# A nanobody against a Streptomyces pyrroline-5-carboxylate reductase domain protein

The surface this nanobody covers is built mainly from a proline- and glycine-rich loop and the end of a helix. It belongs to a Streptomyces protein containing a pyrroline-5-carboxylate reductase catalytic N-terminal domain. All structures and outcomes here come from computation, not from experiment.

Target sequence: MSTVAVLGTGIVGITLATGFARAGHTVLVGSGHPDRPQEALSGTGVRVVAHADAAGAADVVFNATPGEVAAQFLGGLAAALRGRVLADVSNAAVRGPDGFPTGPLDPNTSVAEEIQRALPDTRVVKTLNTMDQRVMTDPSVLPTPPTAFLAGDDPTAKAAVSALLHDVGWHNDWLLDLGPLTAARALESSYVMLGPIIQRYGFAPFSLAIAH

Starting nanobody: QVQLVESGGGSVQAGGSLRLSCAASGNSFSEFVFGWFRQGPGKEREGVASISVYFDSAYYTDSVKGRFTISQDNAKNTIYLQMNSLKPEDTAMYFCAGRPLYKPGGFGPEKYDYWGRGTQVTVSS

Numbering runs sequentially along each chain, without an antibody scheme. The target's loop spans Arg95 to Pro101, and the helix presents Tyr191, Leu194 and Ile198, with Phe203 just beyond. Each step makes substitutions in the current lead, initially the starting nanobody, and is compared with it.

## Step 1: V33N/S50I

This pair is predicted to be very harmful. In the lead, Val33 of CDR1 grazes target Asp98, and Ser50 of CDR2 hydrogen-bonds to the backbone of target Pro97. Isoleucine has no hydroxyl for that bond, though the variant's pose is too uncertain to confirm a cause.

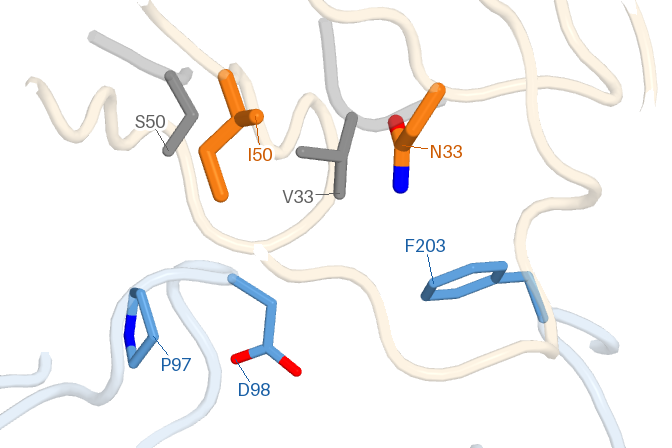
S50I and V33N near target Pro97, Asp98 and Phe203, with old side chains gray, new ones orange and target residues blue. Dashes in these pictures mark polar contacts in a single prediction; the text follows the consensus of the predictions, so the two can differ.

## Step 2: Y54N/R99Y

Predicted affinity is much lower. The binder's Tyr54 hydrogen-bonds to target Asp132 and lies against Ile198 and Phe203, while its Arg99, in CDR3, forms a salt bridge with target Asp98. The substitutions remove both ring and charge, and no reliable pose emerges.

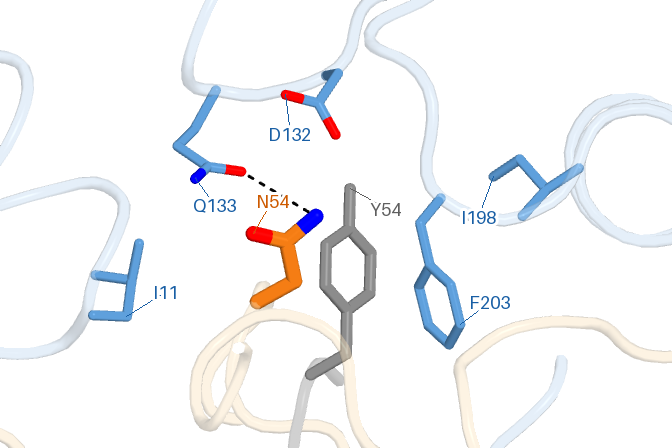
Y54N with target Asp132, Ile198 and Phe203.

## Step 3: E31Y/S50D

The result is a large predicted loss. The binder's Glu31 rests on target Phe203, but whether tyrosine could do likewise is unknown, since the variant cannot be placed reliably. Aspartate at 50 may sit badly beside the target's backbone and acidic Asp98.

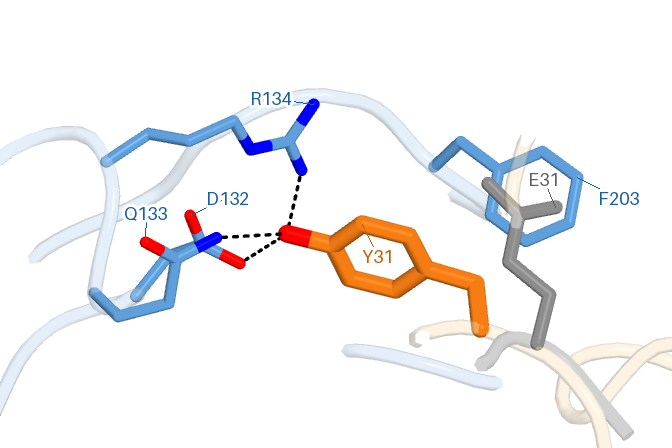
E31Y beside target Asp132, Arg134 and Phe203.

## Step 4: S50F/G106F

This variant is a poorer predicted binder. Bulky rings replace the binder's hydrogen-bonding Ser50 and its Gly106, which skims target Asp98. Crowding against the target loop is plausible, but the new contacts are unresolved.

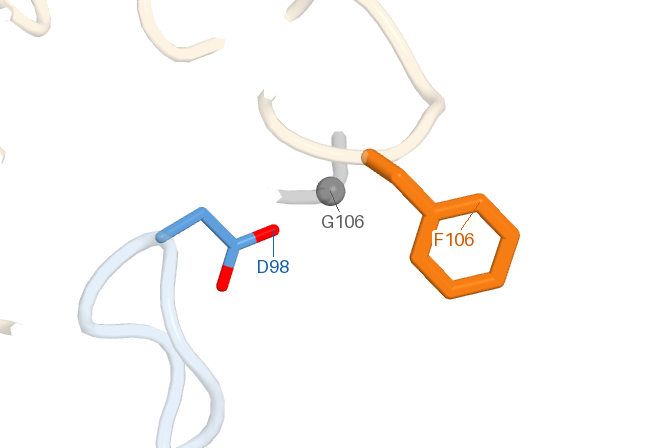
G106F near target Asp98.

## Step 5: V33K/G106Y

Predicted affinity falls. The binder's Val33 and Gly106 both lie at the edge of target Asp98. Lysine could in principle pair with that carboxylate, yet the model finds no dependable arrangement for the larger side chains.

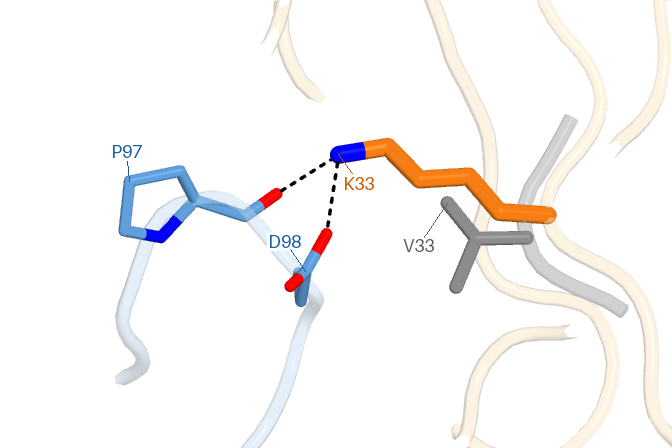
V33K near target Pro97 and Asp98.

## Step 6: F55G/R99I

A large predicted loss follows. The lead's Phe55, in CDR2, nestles among target Gly99, Phe100, Pro101, Tyr191 and Ile198, bridging loop and helix. Glycine cannot fill that space, nor can isoleucine preserve the binder's Arg99 salt bridge. The binding mode becomes uncertain.

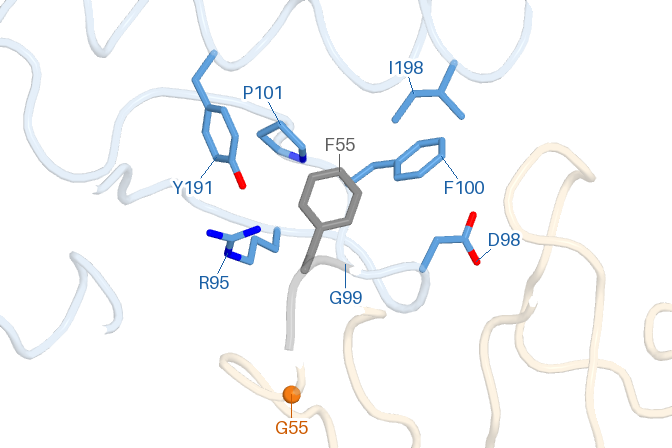
F55G, overlaid on the lead's pose, with target Phe100, Pro101, Tyr191 and Ile198.

## Step 7: F55Y/L101N

These substitutions are predicted to be very harmful. Tyrosine adds a hydroxyl in largely nonpolar surroundings, and asparagine replaces the binder's Leu101, which leans on target Phe100. Either could weaken hydrophobic packing; without a trustworthy pose, neither can be singled out.

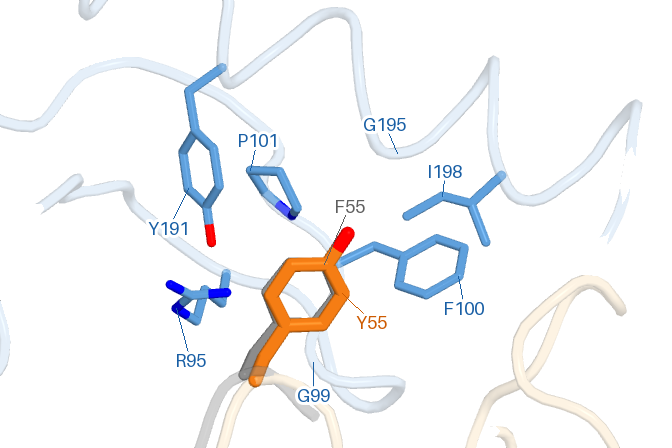
F55Y among target Phe100, Pro101, Tyr191 and Ile198.

## Step 8: F55S/S57N

The variant is a far poorer predicted binder. The lead's Ser57 only brushes target Arg95 and Gly99, so losing the well-packed Phe55 ring seems the likelier cause, although the new pose is undetermined.

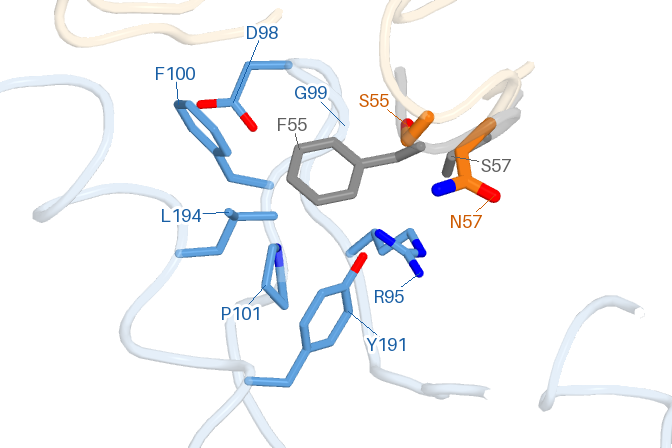
F55S and S57N with target Arg95, Gly99, Phe100 and Tyr191.

## Step 9: S50E/S57D

Predicted affinity drops sharply, and no convincing complex forms. Carboxylates replace both binder serines facing the target loop. Target Arg95 might welcome one, but repulsion from Asp98 and loss of the hydrogen bond to Pro97 could outweigh that.

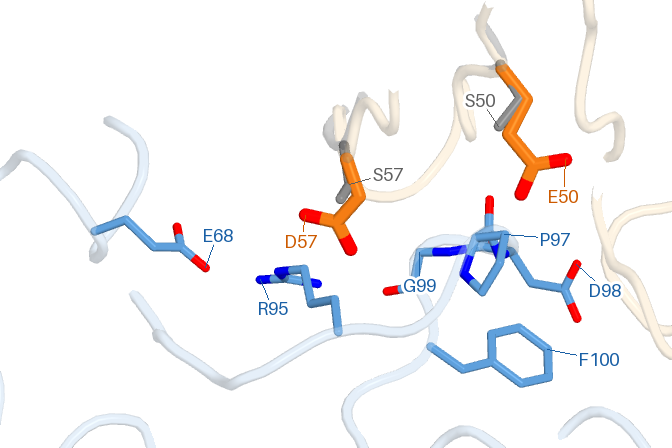
S57D and S50E, overlaid on the lead's pose, near target Arg95, Pro97 and Asp98.

## Step 10: S50N/Y59L

This pair is predicted to be harmless, but offers no gain. The binder's Asn50 gives up the hydrogen bond to target Pro97 and just reaches Asp98. Its Leu59 grazes both, whereas Tyr59 packs against the proline, and its Phe55 loses contact with target Ile198. These interactions appear dispensable here, and the lead is unchanged.

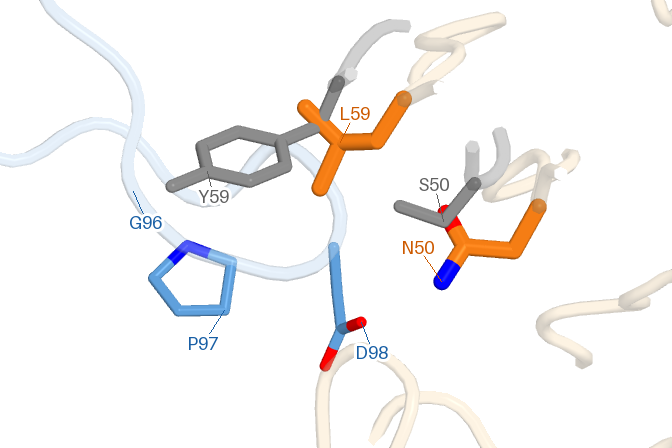
Y59L and S50N beside target Gly96, Pro97 and Asp98.

## Step 11: F55N/G106F

The predicted loss is large, with no settled pose. G106F also appears in step 4 and may contribute, while a small polar amide is probably a poor replacement for the binder's Phe55 between target loop and helix.

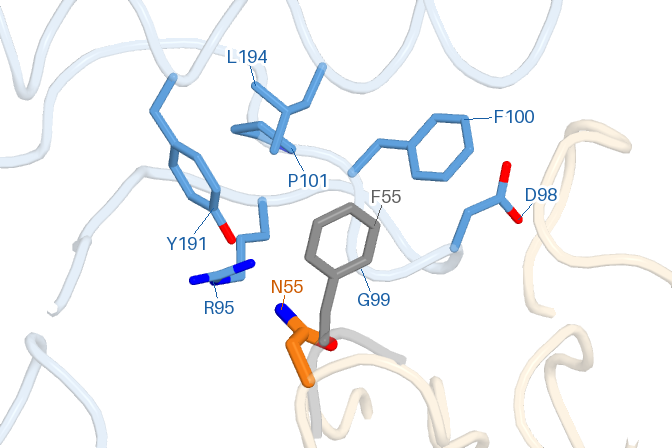
F55N, overlaid on the lead's pose, with target Phe100, Pro101 and Tyr191.

## Step 12: P104G/K111D

Predicted affinity is much higher, and this variant becomes the current lead. In CDR3, Pro104 only skims target Gln199; Gly104 lightly touches Asp98 and Phe100 as well. Binder position 111 makes no lasting contact as either residue, but Val33 now packs against target Asp98.

These modest changes hardly explain the gain. Glycine's flexibility may let CDR3 settle differently, though the charge reversal could also matter.

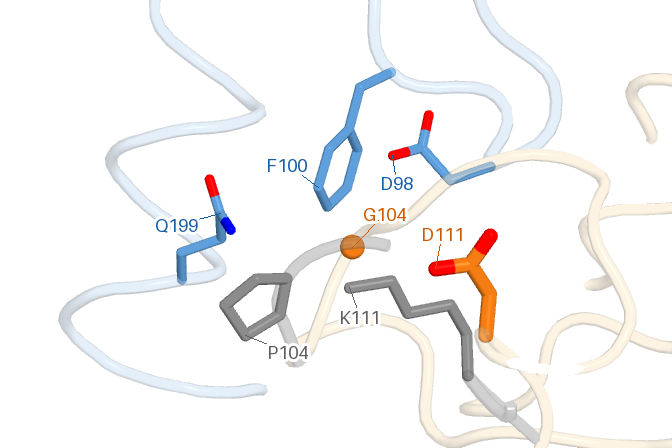
P104G and K111D, with target Asp98, Phe100 and Gln199.

## Step 13: S50T/Y59F

Though conservative, this pair is predicted to be very harmful. The binder's Thr50 keeps the hydrogen bond to target Pro97, and Phe59 covers Gly96 and Pro97 as tyrosine does. What disappears is the lead's hydrogen bond from the Gly105 backbone to target Asp98, suggesting an indirect disturbance of CDR3.

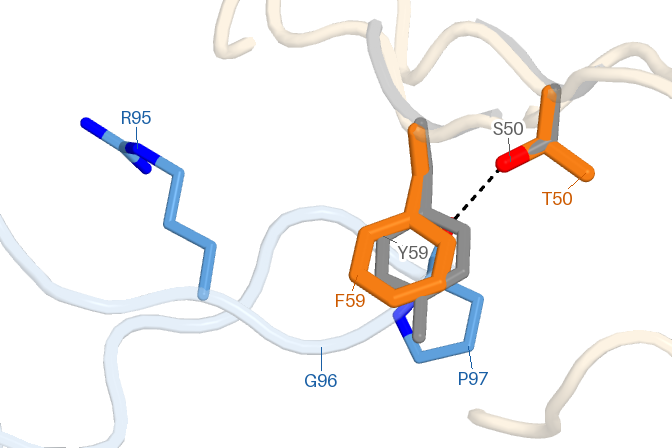
Y59F and S50T beside target Arg95, Gly96 and Pro97.

## Step 14: R99Y/Y102R

This step brings a predicted gain and becomes the current lead. The binder's Arg99 has by now lost its salt bridge, and Tyr99 likewise only grazes target Asp98. At binder position 102, tyrosine's packing on target Ile198 gives way to arginine lying along Gln199 and Gly202. Arg102 hydrogen-bonds to the backbones of Gln199 and Arg200, and its own backbone bonds to Gln199.

Helix ends expose carbonyls that suit a positively charged donor, so Arg102 is the likelier contributor, although it is not tested alone.

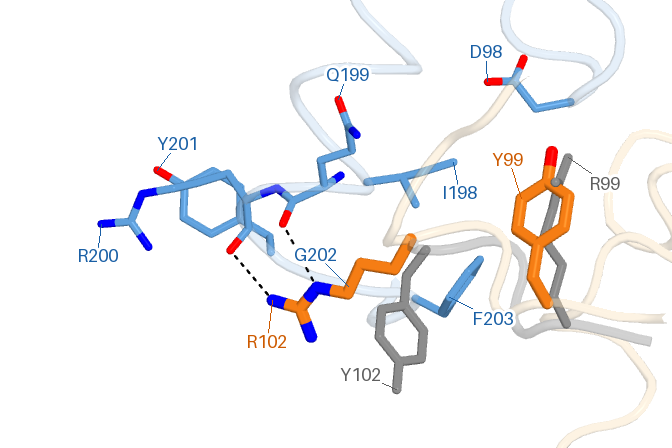
Y102R and R99Y with target Asp98, Ile198, Gln199, Arg200 and Gly202.

## Step 15: Y99S/G105D

Predicted affinity is far lower, and the pose becomes unreliable. The lead's Tyr99 hardly touches the target, but its Gly105 backbone hydrogen-bonds to target Asp98. Aspartate there could bring like charges together or restrict the backbone.

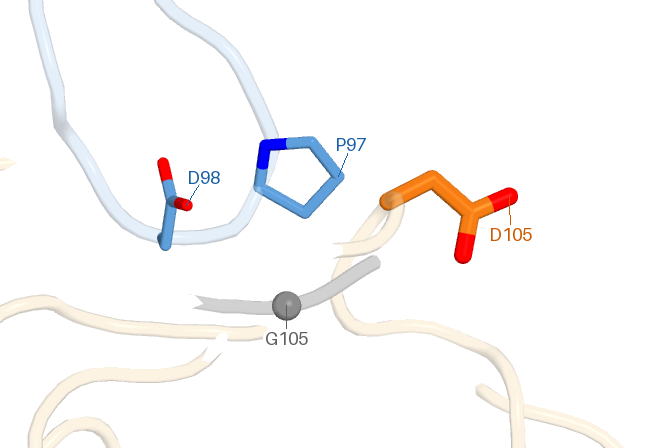
G105D, overlaid on the lead's pose, near target Pro97 and Asp98.

## Step 16: D56R/A58P

Predicted affinity is essentially unchanged. Neither CDR2 position engages the target steadily, before or after, which may explain the tolerance. The substitutions are not carried forward.

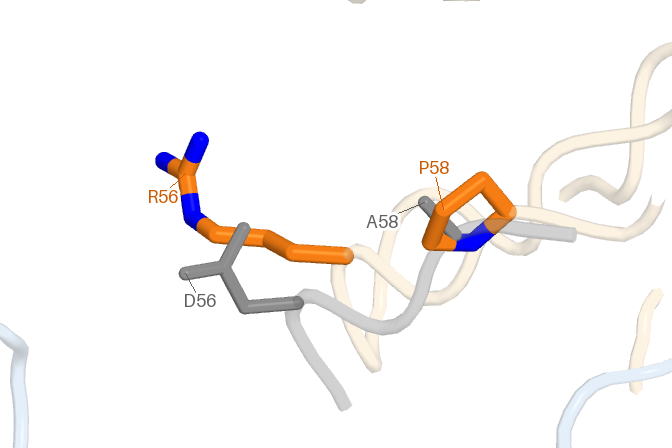
D56R and A58P, with no target residue close enough to show.

## Step 17: Y54N/Y59T

This is a much poorer predicted binder, with no secure placement. It loses the Tyr59 ring over target Gly96 and Pro97, and the Tyr54 ring that reaches target Asp132, Ile198 and Phe203. Y54N also accompanies the loss in step 2, making it a suspect.

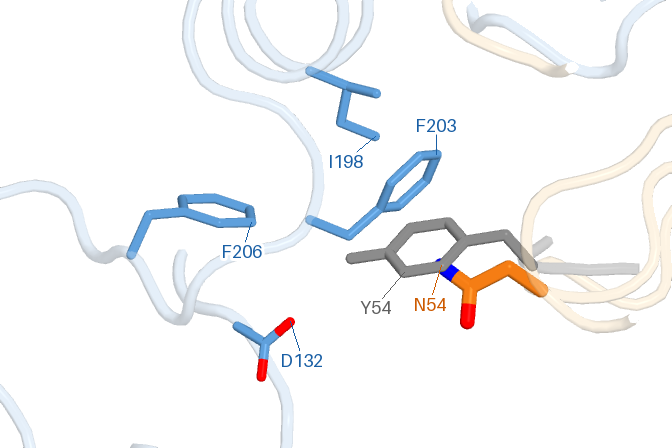
Y54N, overlaid on the lead's pose, with target Asp132, Ile198 and Phe203.

## Step 18: F55T/Y99K

The pair gives a large predicted loss. The lead's Phe55 packs against target Gly99, Phe100, Pro101, Tyr191 and Leu194; threonine only skirts that site, and the binder's Lys99 finds no steady partner. The binder's Tyr54 and Leu101 gain packing on target Leu194 and Ile198, respectively. However, Leu101 leaves Asp98 and Phe203, and the Arg102 backbone loses its bond to Gln199. An underfilled site may unsettle the wider interface.

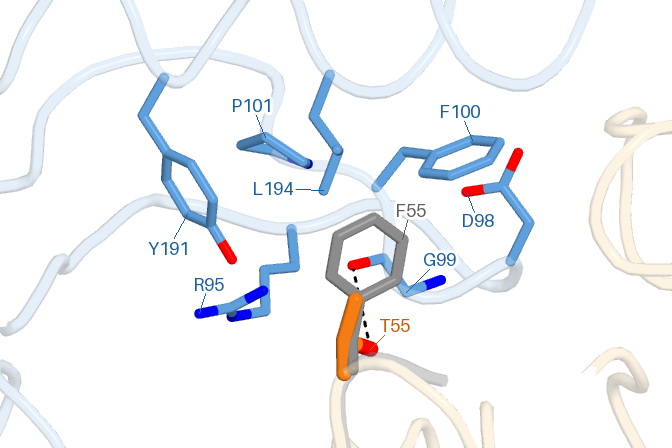
F55T among target Gly99, Phe100, Tyr191 and Leu194.

## The resulting design

The best design is the lead from step 14, carrying R99Y/Y102R/P104G/K111D. It is a far better predicted binder than the starting nanobody, with a confidently modelled interface.

Final sequence: QVQLVESGGGSVQAGGSLRLSCAASGNSFSEFVFGWFRQGPGKEREGVASISVYFDSAYYTDSVKGRFTISQDNAKNTIYLQMNSLKPEDTAMYFCAGYPLRKGGGFGPEDYDYWGRGTQVTVSS

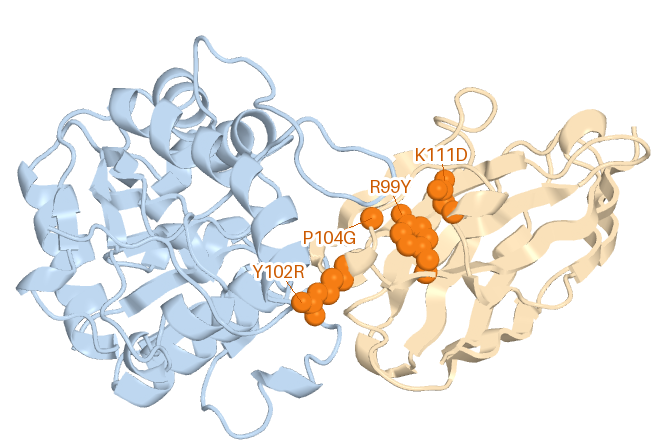
The final complex, with the target pale blue, the binder pale orange and side chains differing from the start as orange spheres.

## What this target wants

The predictions favor phenylalanine at binder position 55, between the target's loop and helix, and tyrosine at 54, combining packing with a hydrogen bond to target Asp132. Nonpolar Leu101 on the binder covers target Phe100 and Phe203. Every replacement at these positions accompanies a predicted loss, although always alongside another substitution.

Facing target Pro97 and Asp98, the models favor small binder residues: Ser50 and Ser52 bond to the target backbone, and Gly105 bonds to Asp98 through its own. The binder's Tyr59 covers Pro97, though the Asn50/Leu59 combination is tolerated. At the helix end, arginine at binder position 102 is favored, together with Tyr99 and on top of the Gly104/Asp111 pair. A salt bridge from binder position 99 appears unnecessary.

The predictions argue against shrinking the binder's aromatic residues at 54 and 55, adding bulk at 50 or 106, and placing acidic side chains near target Asp98.